The target was a TrbM/KikA/MpfK family conjugal transfer protein from Enterobacteriaceae.

Target sequence: PCKTLACMVAKSGGEFGSVGDSDCSGSIADFFNIGKKNKHGFLPKHTADARKEFLRECSGAEQNTAAVSRVISMFGRIRKD

Starting antibody Fv, numbered sequentially along each chain: VH: EVQLQQSGPVLVKPGASVKISCKASGYTFTDDNMHWVRQSNGKSLEWIGRIDPKDGETSYKHNFKDKASLTVDKSSSTAYMELHSLTSEDSAVYYCARFFISYWGQGTTLTVSS VL: QAVVTQESALTTSPGETVTLTCRSSTGAGPSLRIANWVQEKPDHLFTGLIAGTLFLIPGVPARFSGSLIGDKAALTITGAQTEDEAIYFCALLYSDYVVFGGGTKLTVL

In silico complex, binder last:
């Protein structure tokens, strides 16, 4: 969770494409692989909540609360394609 | 709580090989790459390479490709760097580091002297 | 290979705000987005401060922060303290290699 948080924080900091492949690509994928849906389709709000809870498992999340909020605001509701 | 404990200082003659260990604790060893870095004469830092403990995949800086060999032992949560064909120019303090090169071992001093 | 440039030395005073910068010869490429800041104190004590350009390493004092300023990664110390006197390195993590800057010696008088 901490590695994913650090990578997603880096991604949120500007007009970023891929963050350095060797240390972040799997962690970025882990974030976007979290998704919630029901019989009616993708659930953006539930997905954002699940992603936020995953990031908050990192002990460093408390020191980076504004950055966590930014990551969820930018990426929390996005359906992975 | 996260700790990278390296093997002790080494004094060898030119031409020798040495193996430096880095024992990890306080996190899941296979979740993160292990980087190796050296500092010569208390000056600049040089990245040597990294290893993914999950599958042993390595990347090396070009000039260290024939100098260093990185391995891991998952059962002991230990990363290793073997250095070959040592010369006095290889005398330095060698470090392992993880989490974007943020958590560092205490360093291993290598002295290559005739 | 890319060259990473940092100020060689900076001087500040306790309580002042100081900003250290890190620039890649290749400009504001993807690697600048994963700039990492490391502090070296006497007797080879290395401590990570910022990962991924913006992420504060747990336990690091809140006076440290990371940012992007134009084509540079930046480390800002808001309210410098005497114990912040150290050498600060940035490392840019490219996809298959890492490059360190030459380090900035920060003096706090």
């Amino acid at each position: 969770p901490c590695k994913t948080l650090a990578c997603m924080v880096a991604k949120s900091g500007g007009e970023f494409g891929s963050v350095g492949d060797s240390d972040c690509s799997g962690s970025i994928a882990d974030f976007f692989n979290i998704g919630k849906k029901n019989k009616h389709g993708f659930l953006p709000k539930h997905t954002a909540d699940a992603r936020k809870e995953f990031l908050r498992e990192c002990s460093g999340a408390e020191q980076n609360t504004a950055a966590v909020s930014r990551v969820i605001s930018m990426f929390g509701r996005i359906r992975k394609d | 709580e996260v700790q990278l404990q390296q093997s002790g200082p080494v004094l060898v003659k030119p031409g020798a090989s040495v193996k430096i260990s880095c024992k990890a604790s306080g996190y899941t060893f296979t979740d993160d790459n292990m980087h190796w870095v050296r500092q010569s004469n208390g000056k600049s830092l040089e990245w040597i390479g990294r290893i993914d403990p999950k599958d042993g995949e390595t990347s090396y800086k070009h000039n260290f490709k024939d100098k260093a060999s990185l391995t891991v032992d998952k059962s002991s949560s230990t990363a290793y760097m073997e250095l070959h064909s040592l010369t006095s120019e290889d005398s330095a303090v060698y470090y392992c580091a993880r989490f974007f090169i943020s958590y560092w071992g205490q360093g291993t001093t290598l002295t290559v002297s005739s | 290979q890319a060259v990473v440039t940092q100020e060689s030395a900076l001087t500040t005073s306790p309580g002042e705000t100081v900003t250290l910068t890190c620039r890649s010869s290749t400009g504001a490429g993807p690697s600048l987005r994963i700039a990492n800041w490391v502090q070296e104190k006497p007797d080879h004590l290395f401590t990570g401060l910022i990962a991924g350009t913006l992420f504060l390493i747990p336990g690091v004092p809140a006076r440290f922060s990371g940012s992007l300023i134009g084509d540079k990664a930046a480390l800002t110390i808001t309210g410098a303290q005497t114990e912040d006197e150290a050498i600060y390195f940035c490392a840019l993590l490219y996809s298959d290699y890492v490059v360190f800057g030459g380090g900035t010696k920060l003096t706090v008088l």

All structures and binding effects described here were predicted by computation rather than measured.

## Variant 1

VH D32Y + VL F55G was far inferior by the score to the starting design, the initial reference. VH Asp32 had formed a salt bridge with target Lys3, while VL Phe55, in CDR-L2, had covered target Leu5, Ala6, Val9 and Asn64. No reliable pose emerged; losing either the charge or the ring could have been responsible.

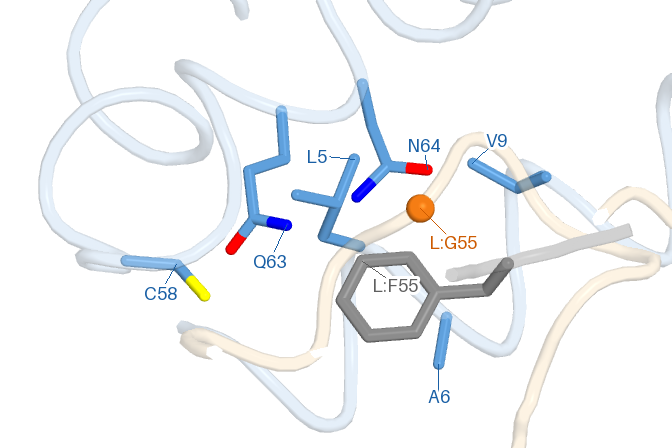
VL F55G overlaid on the earlier pose, with the old side chain gray, the new residue orange, and target residues including Leu5, Ala6 and Val9 blue. Each close-up shows one of several predicted models, with close polar atoms joined by dashes; the text follows the consensus of the predictions, so the two can differ.

## Variant 2

VH N33Y + VL P30M + VL F55E was also far inferior. VH Asn33 had hydrogen-bonded to target Ser22 and Asp23, whereas VL Pro30 had only grazed the target. The new pose was uncertain, but a carboxylate probably suited the largely nonpolar site of VL Phe55 poorly.

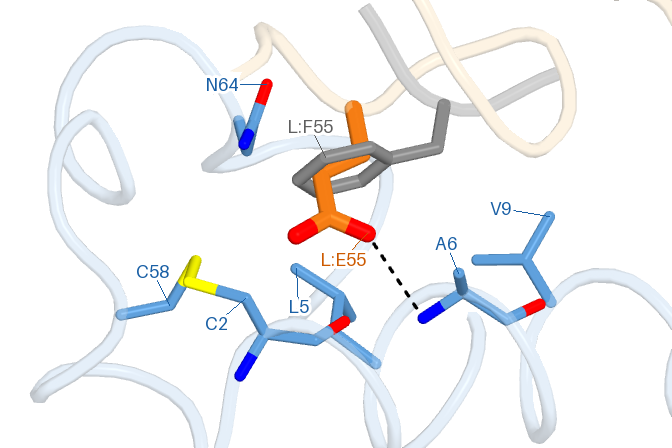
VL F55E with target Leu5, Ala6, Val9 and Asn64.

## Variant 3

VL R33G + VL S95K was superior by the score and became the reference. Both original residues had made only marginal contact, as did VL Gly33. In CDR-L3, VL Lys95 lay against target Gly20 and made a backbone hydrogen bond to target Ser22, a plausible but unisolated source of the gain.

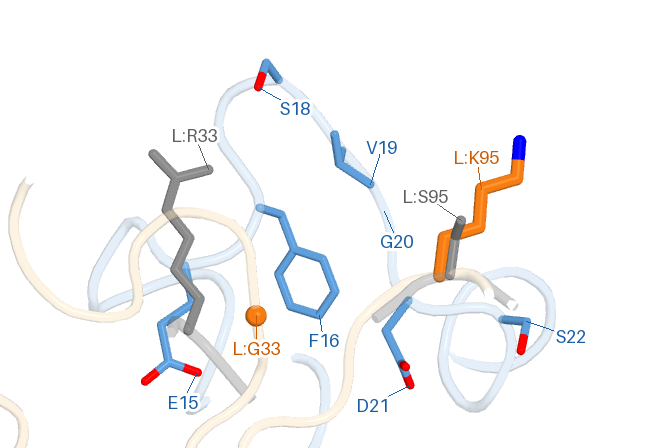
VL R33G + VL S95K with target Glu15, Gly20 and Ser22.

## Variant 4

VH F99L + VL F55Y proved far inferior. In CDR-H3, VH Phe99 had covered target Cys2, Lys3 and Ala6; leucine held no stable contact. VL Tyr55 still occupied its patch, but the pose moved, suggesting that the missing VH ring mattered.

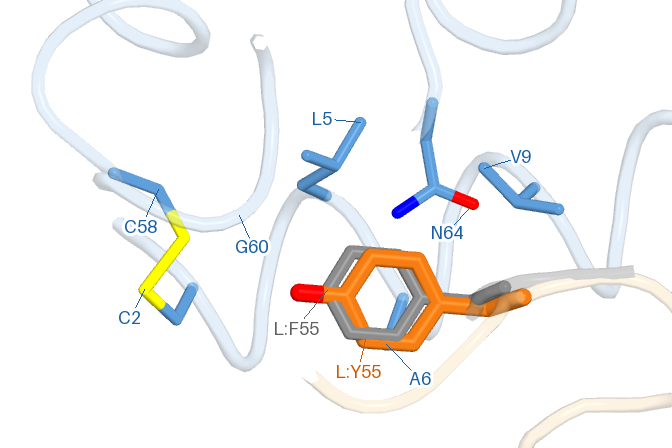
VL F55Y with target Leu5, Ala6, Val9 and Asn64.

## Variant 5

VH D32F + VL G33T + VL L54Y was markedly inferior. VL Thr33 reached target Gly13 and VL Tyr54 added target Arg70, but VH Phe32 replaced the salt bridge to target Lys3 with simple packing. The binder shifted, and VH Phe99 lost target Cys2 and Lys3, perhaps outweighing the additions.

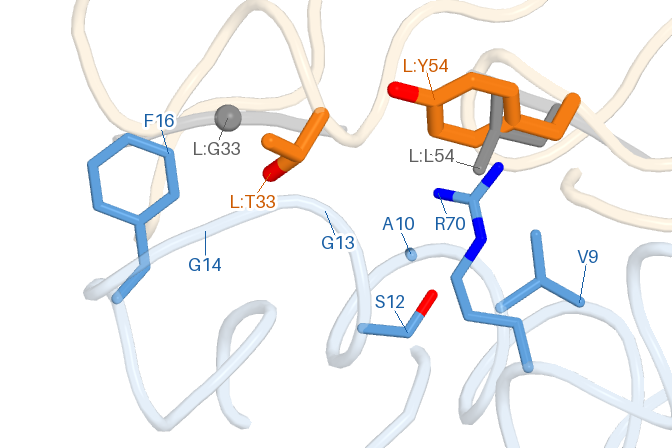
VL G33T + VL L54Y with target Val9, Gly13 and Arg70.

## Variant 6

The single replacement VL L93W was superior and was carried forward. Leucine had scarcely reached the target, whereas tryptophan rested against target Val19, Gly20 and Asp23. The pose adjusted, bringing framework VH Trp47 onto target Val19. The larger ring probably filled space left vacant beside CDR-L3.

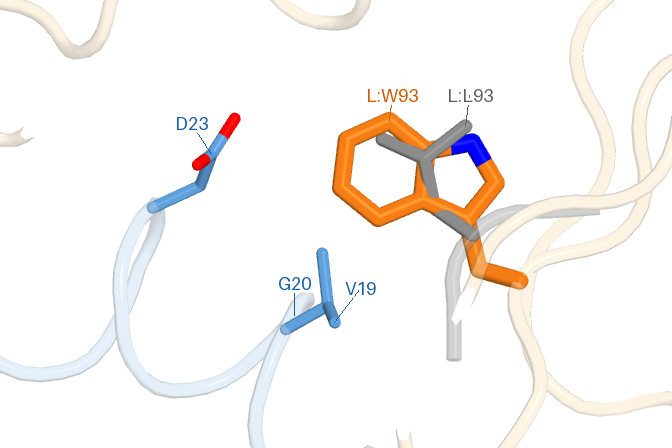
VL L93W with target Val19, Gly20 and Asp23, the earlier binder overlaid on the new pose.

## Variant 7

VL G33Q + VL Y94T + VL Y97S gave a superior score and the next reference. All three new residues touched the target only lightly, so the benefit may have been indirect. In CDR-L1, VL Leu32 gained a hydrogen bond between its backbone and that of target Glu15, and VL Ile34 met target Gly14.

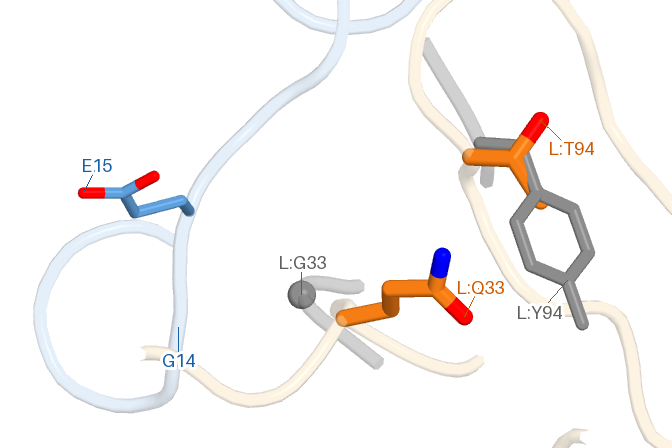
VL G33Q + VL Y94T with target Gly14 and Glu15.

## Variant 8

VL K95T was about equivalent by the score and was not adopted. VL Lys95 by now made backbone hydrogen bonds with target Ser18, and threonine preserved them. Such bonding can tolerate different side chains, which probably explained the indifference.

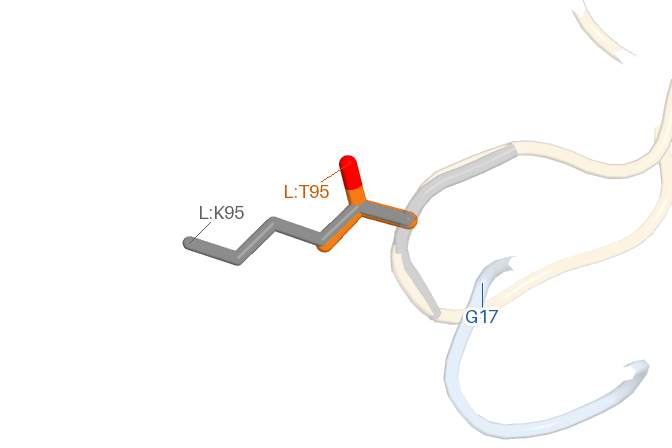
VL K95T with target Gly17.

## Variant 9

VL S31Y + VL G52V + VL F55L scored about level with the reference, which stayed in place. VL Tyr31 packed against target Glu15 and Gly17, and VL Val52 against target Ala6, Val9, Ala10 and Phe16. However, VL Leu55 fell short of target Val9, and the salt bridge to target Lys3 disappeared. Gains and losses apparently cancelled.

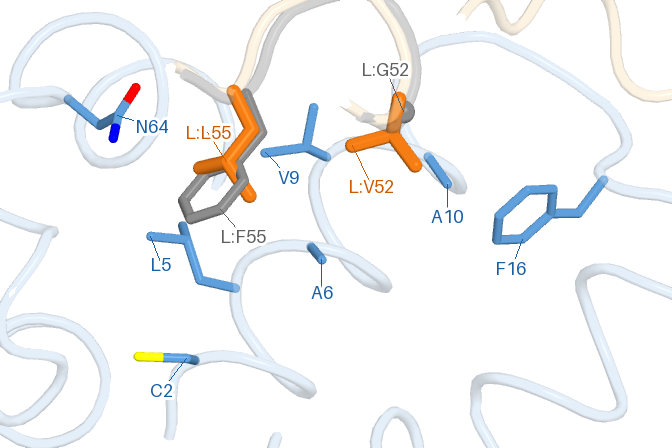
VL G52V + VL F55L with target Leu5, Ala6, Val9 and Phe16.

## Variant 10

VL F55I + VL L56M was far inferior by the score. VL Ile55 retained target Leu5 and Ala6 but lost Val9 and Asn64. VL Met56 kept the backbone bond to target Asn64 while its packing moved from target Gln63 to Ala61. Beta-branched isoleucine may have covered the patch less well than a flat ring.

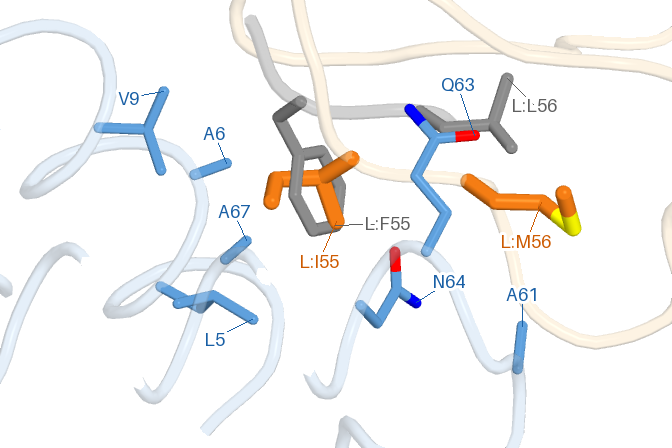
VL F55I + VL L56M with target Leu5, Val9, Ala61 and Asn64.

## Variant 11

VH D31S + VH N33L was inferior. Within CDR-H1, VH Ser31 lacked the earlier backbone hydrogen bond to target Lys3. VH Leu33 still touched target Ser22 and Asp23, but offered no substitute for asparagine's hydrogen bonds, a likely cost against polar partners.

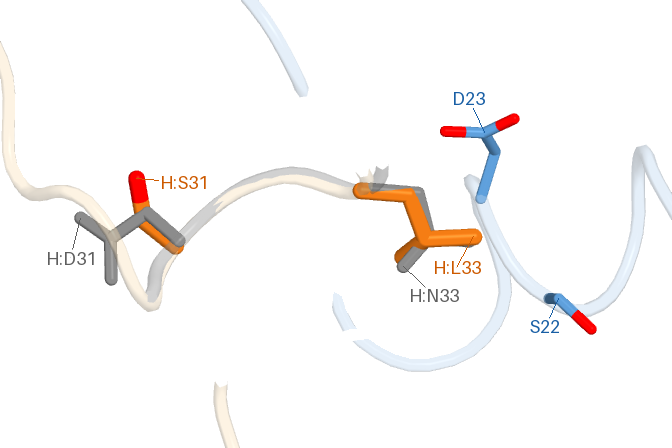
VH D31S + VH N33L with target Ser22 and Asp23.

## Variant 12

VH N33D + VL I57L likewise had an inferior score. VH Asp33 kept a hydrogen bond to target Ser22, but exchanged the bond to target Asp23 for a close approach of negative charges. VL position 57 remained peripheral, making repulsion the likelier explanation.

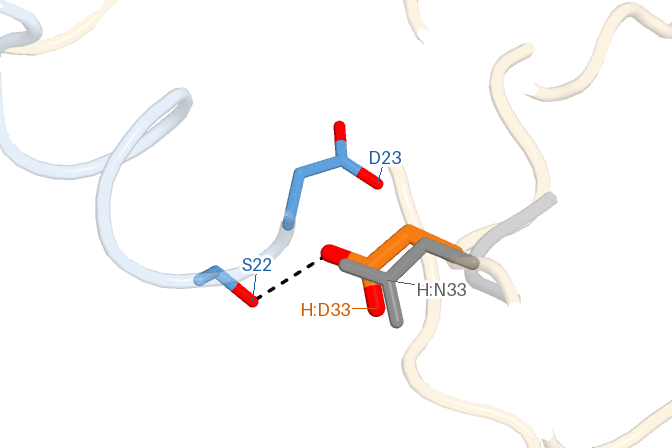
VH N33D with target Ser22 and Asp23.

## Variant 13

VH R50H + VH F100M was superior and became the reference. In CDR-H2, VH His50 packed against target Val19, whereas arginine had bonded to target Ser22. VH Met100 retained target Ala6 and Cys24 but released Cys7 and Phe16. VL Val98 also reached target Val19, and VL Ile34 gained a backbone bond with target Glu15. Fuller enclosure of the target valine may have helped, although neither replacement was tested alone.

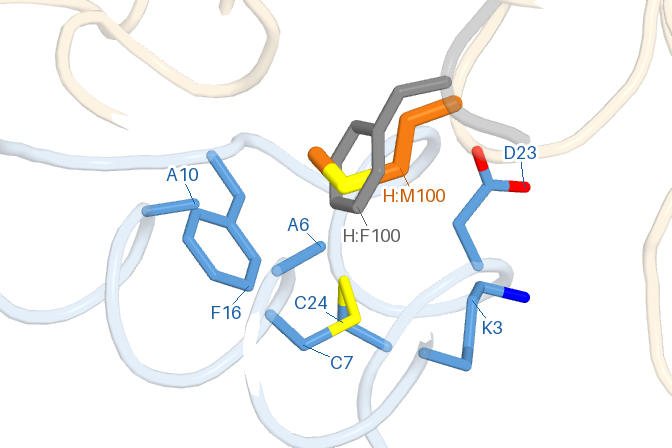
VH F100M with target Ala6, Cys7, Phe16 and Cys24.

## Variant 14

VH N33G + VH H35A + VL I57D was greatly inferior. The hydrogen bonds from VH Asn33 and VH His35 dwindled to a backbone bond from glycine to target Asp23, and VL Asp57 made no lasting contact. VH Phe99 also lost its packing, suggesting that the polar network helped seat neighboring loops.

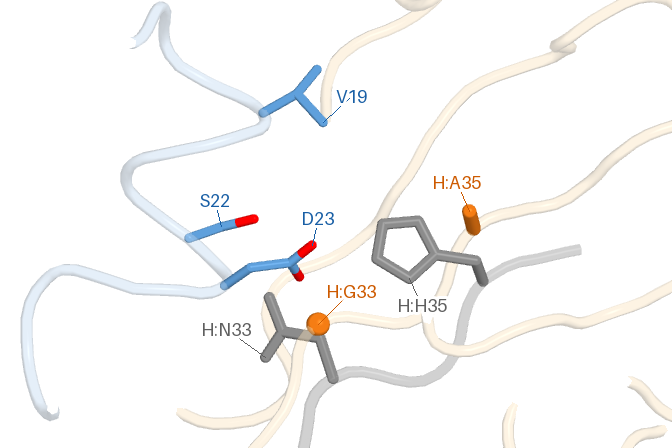
VH N33G + VH H35A with target Val19, Ser22 and Asp23.

## Variant 15

VL I34W + VL G52V + VL S97T was inferior by the score. VL Val52 added nonpolar contacts and VL Thr97 remained marginal. VL Trp34 reached target Gly20 and Cys24, but the hydrogen bonds from VL positions 31, 32 and 34 to target Glu15 vanished. The bulky ring may have displaced CDR-L1.

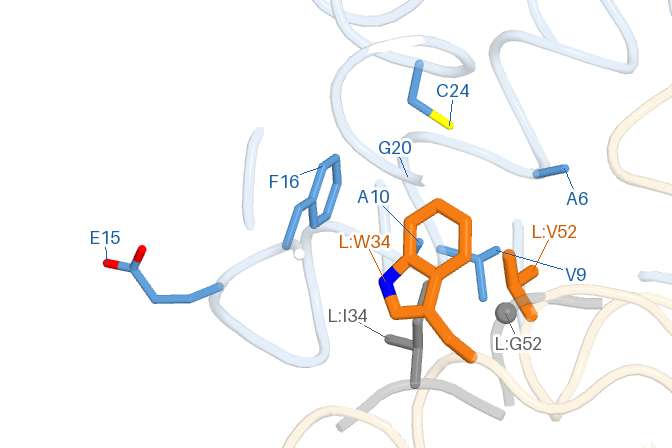
VL I34W + VL G52V with target Ala10, Glu15, Phe16 and Cys24.

## Variant 16

VL V98W alone made the design far inferior. Valine had nestled against target Val19; tryptophan merely brushed target Asp23. The pose shifted, separating VH Trp47 from target Val19 and costing VH Asn33 a hydrogen bond to target Ser22. This position apparently lacked room for an indole.

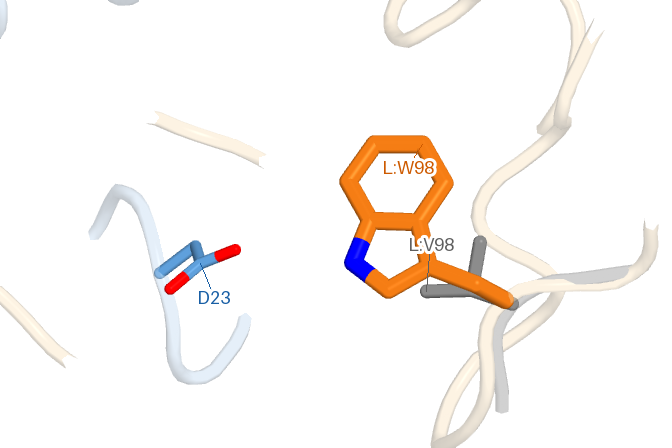
VL V98W with target Asp23, the earlier binder overlaid on the new pose.

## Variant 17

VH D32S + VL I34E was far inferior to the reference. VH Ser32 could not form the salt bridge to target Lys3. VL Ile34 had contacted target Ala10, Gly14, Glu15 and Phe16, but glutamate retained only Phe16, perhaps disfavored by the neighboring target carboxylate. VH Phe99 lost its packing too.

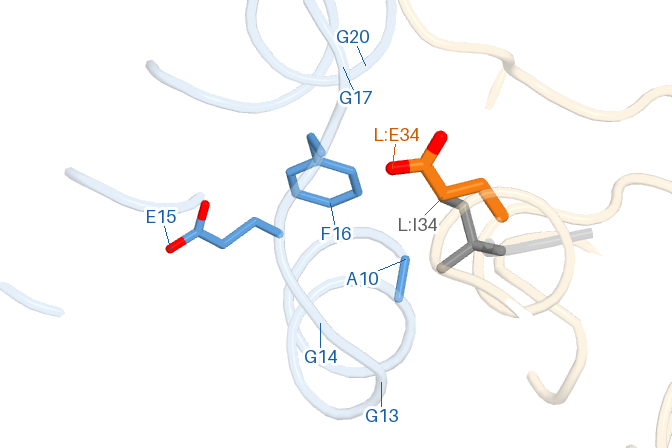
VL I34E with target Ala10, Gly14, Glu15 and Phe16.

## The resulting design

Variant 13 was the best overall, far superior by the score to the start. It carried VH R50H + F100M and VL R33Q + L93W + Y94T + S95K + Y97S.

Final sequence: VH: EVQLQQSGPVLVKPGASVKISCKASGYTFTDDNMHWVRQSNGKSLEWIGHIDPKDGETSYKHNFKDKASLTVDKSSSTAYMELHSLTSEDSAVYYCARFMISYWGQGTTLTVSS VL: QAVVTQESALTTSPGETVTLTCRSSTGAGPSLQIANWVQEKPDHLFTGLIAGTLFLIPGVPARFSGSLIGDKAALTITGAQTEDEAIYFCALWTKDSVVFGGGTKLTVL

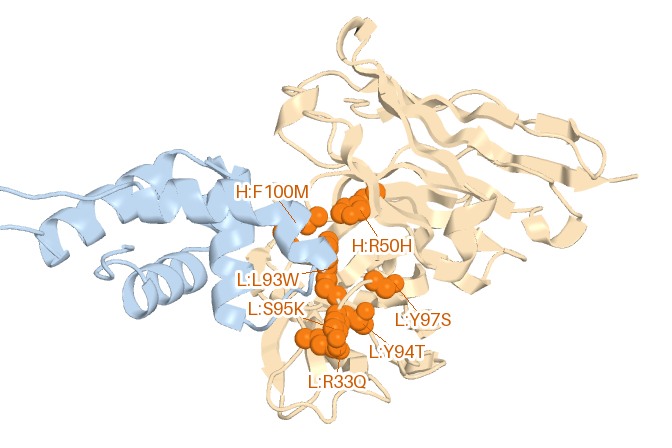
The final complex, with the target pale blue, the binder pale orange and side chains differing from the start as orange spheres.

The predictions favored complementary partners for the target's polar residues: acidic VH Asp32 for target Lys3, hydrogen-bonding VH Asn33 and VH His35 around target Ser22 and Asp23, and VL backbone bonds to target Glu15, Ser18, Gln63 and Asn64. For packing, they favored aromatic VH Phe99 and VL Phe55 on the target's first helix, aliphatic VL Ile34 against the following loop, and large VL Trp93 with small VL Val98 around target Val19.

The clearest evidence concerned those last two positions, where single replacements favored tryptophan at VL 93 and disfavored it at VL 98. Combined replacements argued more tentatively against losing the amide at VH 33, shrinking VH 35 or VH 99, putting glycine, glutamate or isoleucine at VL 55, and placing bulk or negative charge at VL 34.